User: The target is cytidine deaminase from Spiroplasma.

Target sequence: MKQYEELLAHLNSLKKFCYVPYSKFKVVCSIYLKNGKIINGVNIENAAYNPTICAERAAISQLITNGFKDEEIKYIALFSESNIPIYPCGTCRQTLSEFIDFNTNFLIFNSNGFIEKRVFAEFLPYSFNKTYIK

Starting minibinder: GRERVVRELRRMLRKYPNDPEKMAEELYQIALRNGLDMSRKDAEAMVKNKFKEKISNEEFIFRFKLTRMV

Model: All structures here are computed, and each effect on binding is a structure prediction model's judgment of the interface, not a measurement.

User: What does N49R do? Binder N49, in helix 3, only grazes target N35 and K37.

Model: It is predicted to be strongly deleterious. The model finds no reliable binding pose, perhaps because arginine brings a positive charge beside target K37. The starting design remains the reference.

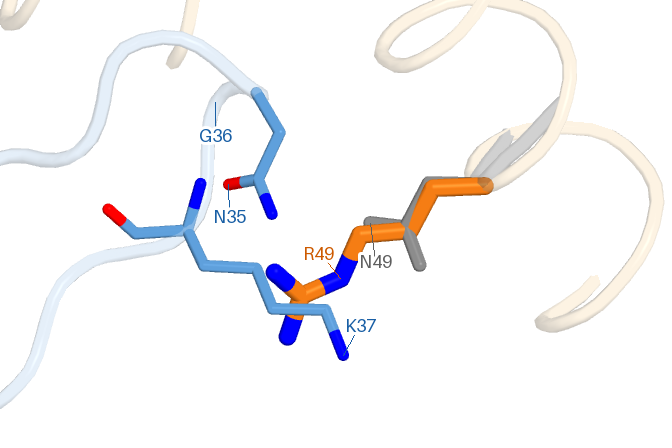
N49R is overlaid on the reference pose near target N35, G36 and K37, with the old side chain gray, the new one orange and target residues blue. Only one of the repeated predictions is pictured each time, with dashes for its possible hydrogen bonds; the description keeps to bonds found in a majority of the models.

User: What about E3F? Binder E3, in helix 1, has no consistent target contact.

Model: That design is expected to be a weaker binder. F3 makes no lasting contact either, and binder K65 stops packing against target E6. Any effect is probably indirect.

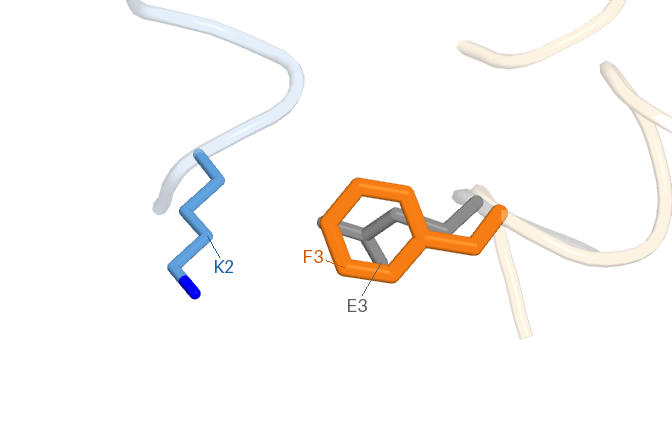
E3F is shown with target K2.

User: And A45F? Binder A45, in helix 3, rests against target N35.

Model: By the model, it is far less likely to bind. No convincing complex emerges, which suggests that a phenyl ring cannot fit where alanine's methyl group sits.

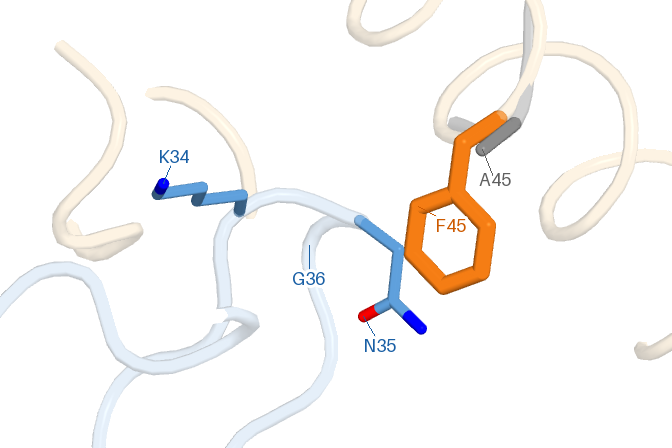
A45F is placed on the reference pose beside target K34, N35 and G36.

User: Binder K65, in helix 4, packs against target E6 and forms a salt bridge with it. How does K65L fare?

Model: The substitution is computed to be highly unfavorable, leaving the pose uncertain. Leucine cannot pair with a carboxylate, so the salt bridge likely matters.

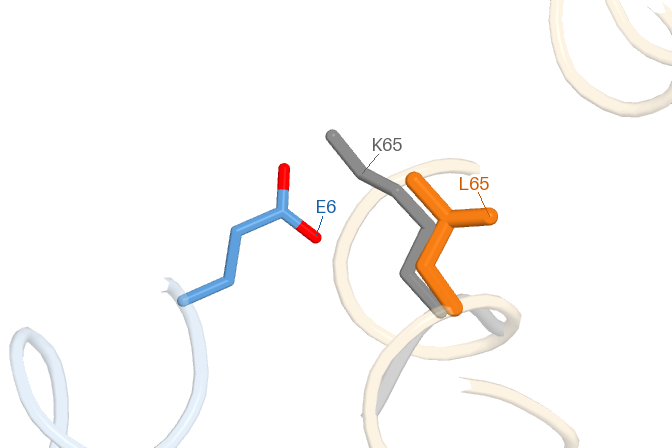
K65L is overlaid on the reference pose with target E6.

User: What about N49L, at the binder asparagine that brushes target N35 and K37?

Model: This is predicted to be beneficial and becomes the reference. L49 packs against both residues, although binder R68 stops packing on target K34. Leucine probably covers the hydrocarbon portion of K37 without adding charge.

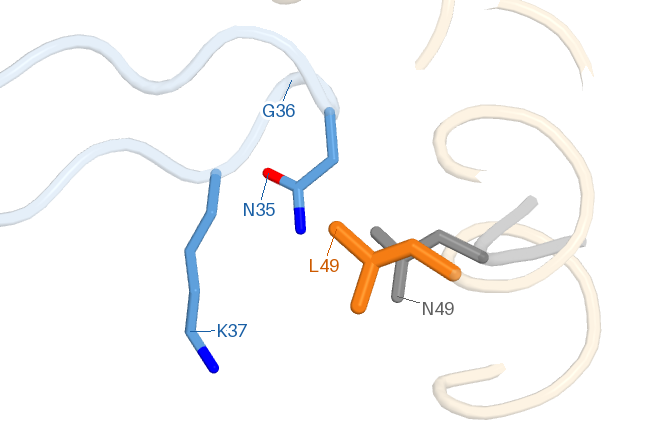
N49L is shown with target N35, G36 and K37.

User: Binder L66, in helix 4, lies against target E6, H10, Y32 and I38, with a backbone hydrogen bond to Y75. What does L66N do?

Model: A much weaker binder is expected. N66 keeps only Y32 and the backbone bond. Binder F62 picks up target E6 and binder R63 bonds to the G36 backbone, but helix 3 loses packing along target K34 to G36. A polar amide seems ill suited to this partly hydrophobic patch.

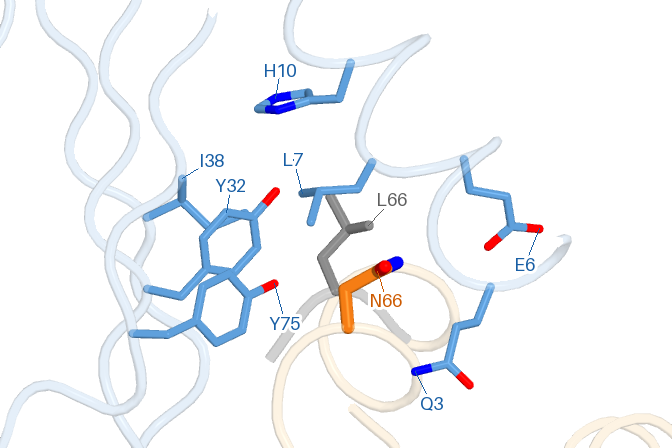
L66N is shown among target residues including H10, Y32, I38 and Y75.

User: And E53Y? Binder E53, in helix 3, forms a salt bridge with target K37.

Model: It is computed to be very unfavorable, and the model cannot place the binder with confidence. Losing the charge partner for K37 is a plausible cause, though tyrosine's bulk may contribute.

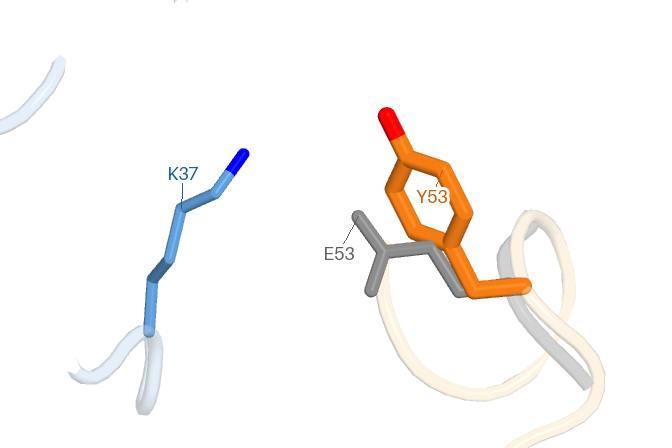
E53Y is placed on the reference pose beside target K37.

User: Binder R68, in helix 4, hydrogen-bonds to the backbone of target K34 and packs against K74. What happens with R68K?

Model: The design is less likely to bind, by the model. K68 loses those contacts and puts its charge near K74, probably causing repulsion. Binder D42 also loses its packing on target K34, and L66 on target I38.

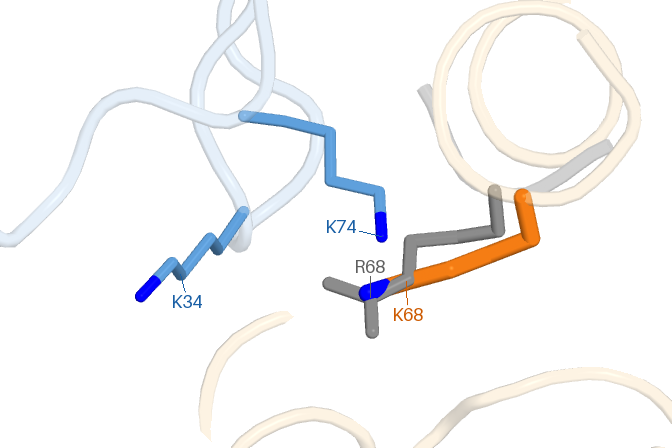
R68K is shown with target K34 and K74.

User: How about R63L? Binder R63, in helix 4, leans on target G36.

Model: The prediction is strongly deleterious, with no dependable pose. Glycine offers mainly backbone, whose polar groups may be a poor match for leucine.

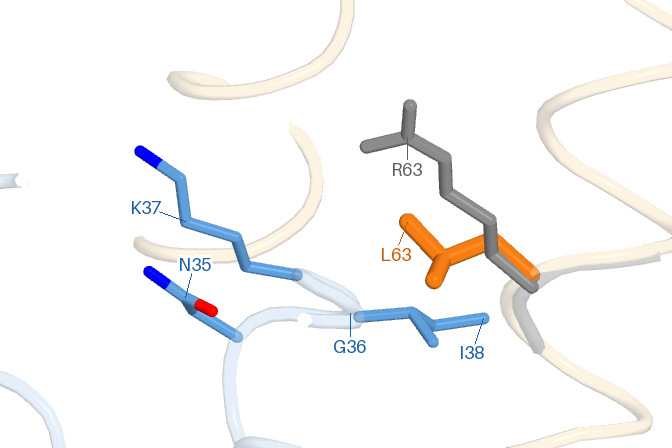
R63L is overlaid on the reference pose near target N35, G36, K37 and I38.

User: What does R68N do, replacing the binder arginine that meets target K34 and K74?

Model: It is expected to give a stronger binder, and it joins N49L in the reference. N68 hydrogen-bonds to K74, binder D37 gains a backbone hydrogen bond to that lysine, and binder M69 packs against target Y4 and Y75. Binder R2, L66 and T67 lose contacts with target E6, I38 and Y32, respectively. A neutral hydrogen-bond acceptor likely suits K74 better than either positive side chain.

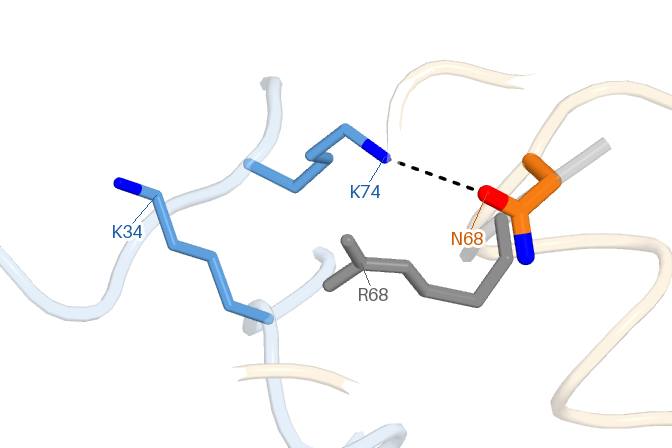
R68N is shown with target K34 and K74.

User: Binder R2, in helix 1, now hydrogen-bonds to the backbone of target K2 and forms a salt bridge with E5. What about R2M?

Model: The model computes it to be unfavorable. M2 has no persistent target contact. Binder T67, M69 and V70 find new packing, but M69 leaves target L107 and the N68 bond to target K74 disappears. Arginine's charge probably helps hold helix 1 against this acidic stretch.

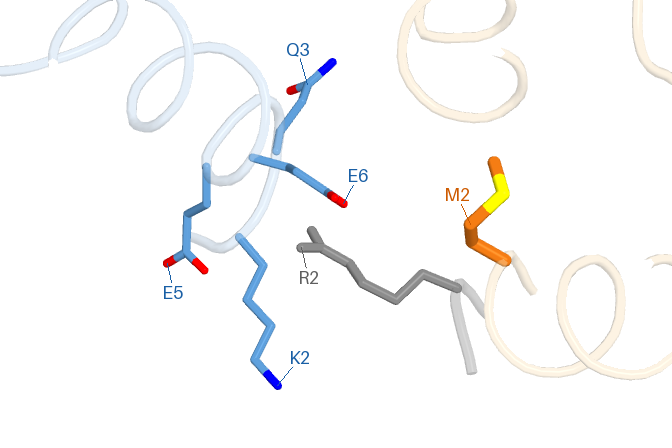
R2M is shown with target K2, Q3, E5 and E6.

User: And E58D? Binder E58, in helix 4, makes no regular contact with the target.

Model: It is predicted to be neutral, so the reference stands. D58 also stays clear of the target, and shortening the side chain while keeping its charge appears to matter little.

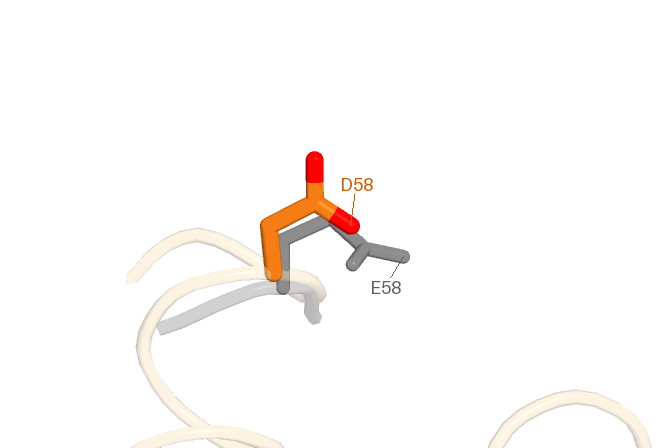
E58D is shown with no target residue near enough to draw.

User: What does R63E do to the binder position resting on target G36?

Model: Binding becomes far less likely, by the model, and no trustworthy pose is found. A carboxylate may be repelled by nearby backbone carbonyls, though there are no contacts to confirm this.

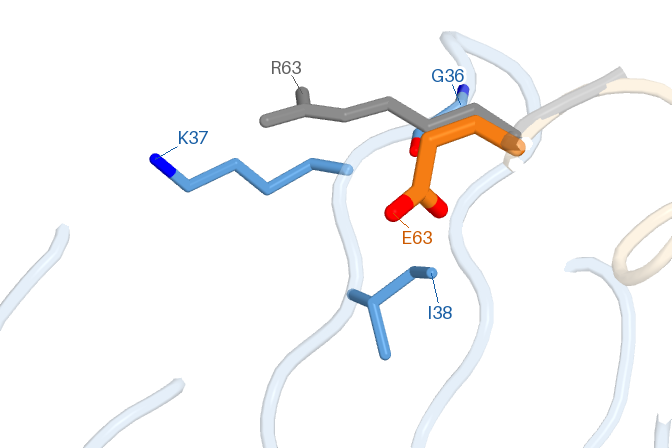
R63E is placed on the reference pose beside target G36, K37 and I38.

User: Binder L49 packs against target N35 and K37. How does L49K fare?

Model: It is predicted to be severely deleterious. As with arginine here, the model settles on no clear pose, reinforcing the inference that positive charge is unwelcome beside K37.

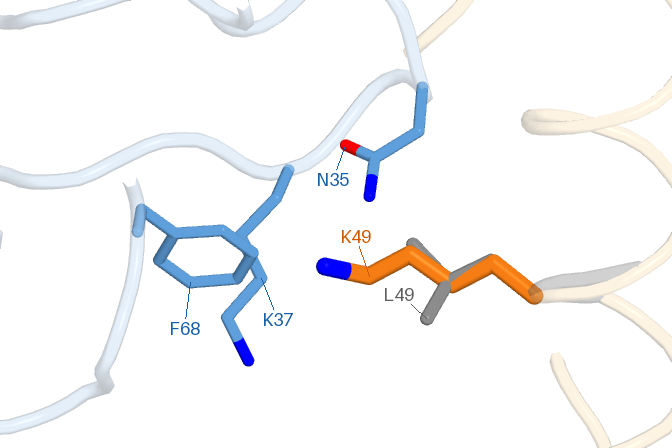
L49K is overlaid on the reference pose near target N35, K37 and F68.

User: What about R63N, at the binder arginine against target G36?

Model: This substitution is computed to be favorable and enters the reference. N63 only skims G36 and I38. Binder L49 now reaches target F68, L66 regains I38, and R2 pairs with E6 again, while M69 loses its packing on Y4, Y75 and L107. A compact, neutral, polar side chain may let its neighbors settle, which would fit leucine and glutamate faring poorly.

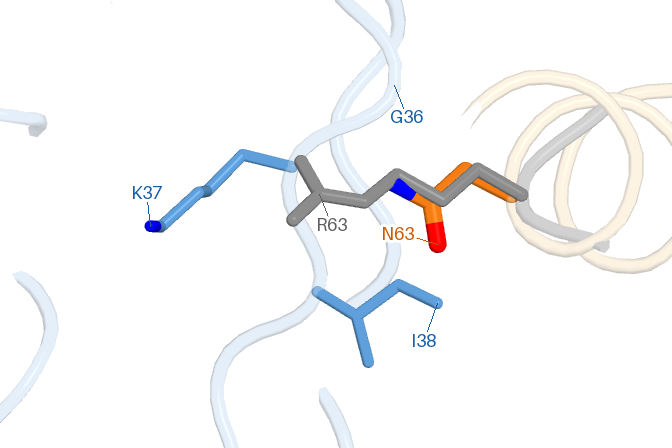
R63N is shown with target G36, K37 and I38.

User: Binder D42, in helix 3, packs against target K34 and sits near the like charge of E72. What does D42E do?

Model: A weaker binder is expected. E42 keeps K34 and gains a salt bridge to target K74, but binder L49 loses target F68 and L66 loses I38. The longer side chain may shift the binder, costing more in packing than the charge pair returns.

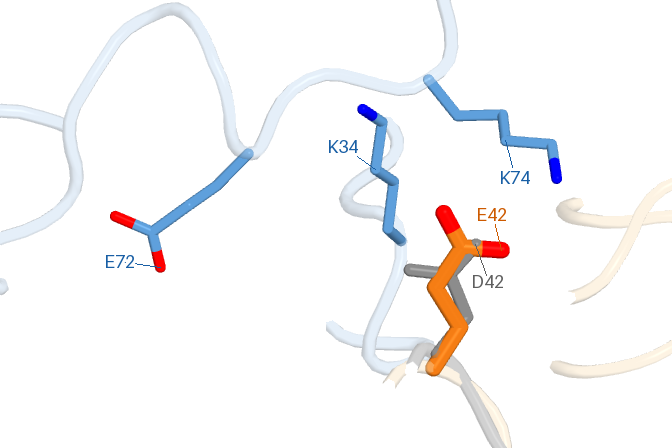
D42E is shown with target K34, E72 and K74.

User: Which design comes out best overall?

Model: N49L/R63N/R68N, which has a confidently modelled interface and is expected to be a much stronger binder than the start.

Its sequence is: GRERVVRELRRMLRKYPNDPEKMAEELYQIALRNGLDMSRKDAEAMVKLKFKEKISNEEFIFNFKLTNMV

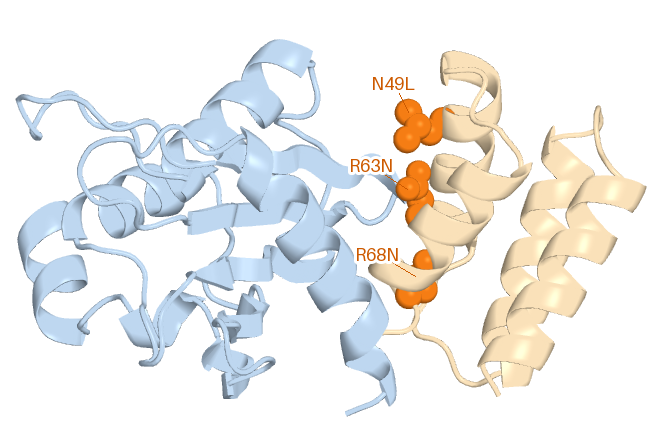
The final complex shows the target in pale blue and the binder in pale orange, with substituted side chains as orange spheres.

User: What does this target want from a binder?

Model: The predictions favor hydrophobic packing supported by matched charges, mainly from helices 3 and 4. Binder L66 covers the patch around target L7, H10, Y32 and I38, while L49 lies against N35, K37 and F68. Binder F62 and V70 also pack at the interface, but are untested.

Positive side chains are favored at binder positions 2 and 65, facing target E6, and glutamate at 53, facing K37. Small residues seem best at 45 against target N35 and at 63 against G36, where asparagine is preferred. Asparagine also leads at 68, beside target K74, and aspartate outranks glutamate at 42.

The model disfavors positive charge at binder 49, lysine at 68, bulk at 45, a polar amide at 66, leucine or glutamate at 63, and phenylalanine at 3. It also disfavors giving up the existing salt bridges, or gaining a new one at the cost of hydrophobic packing.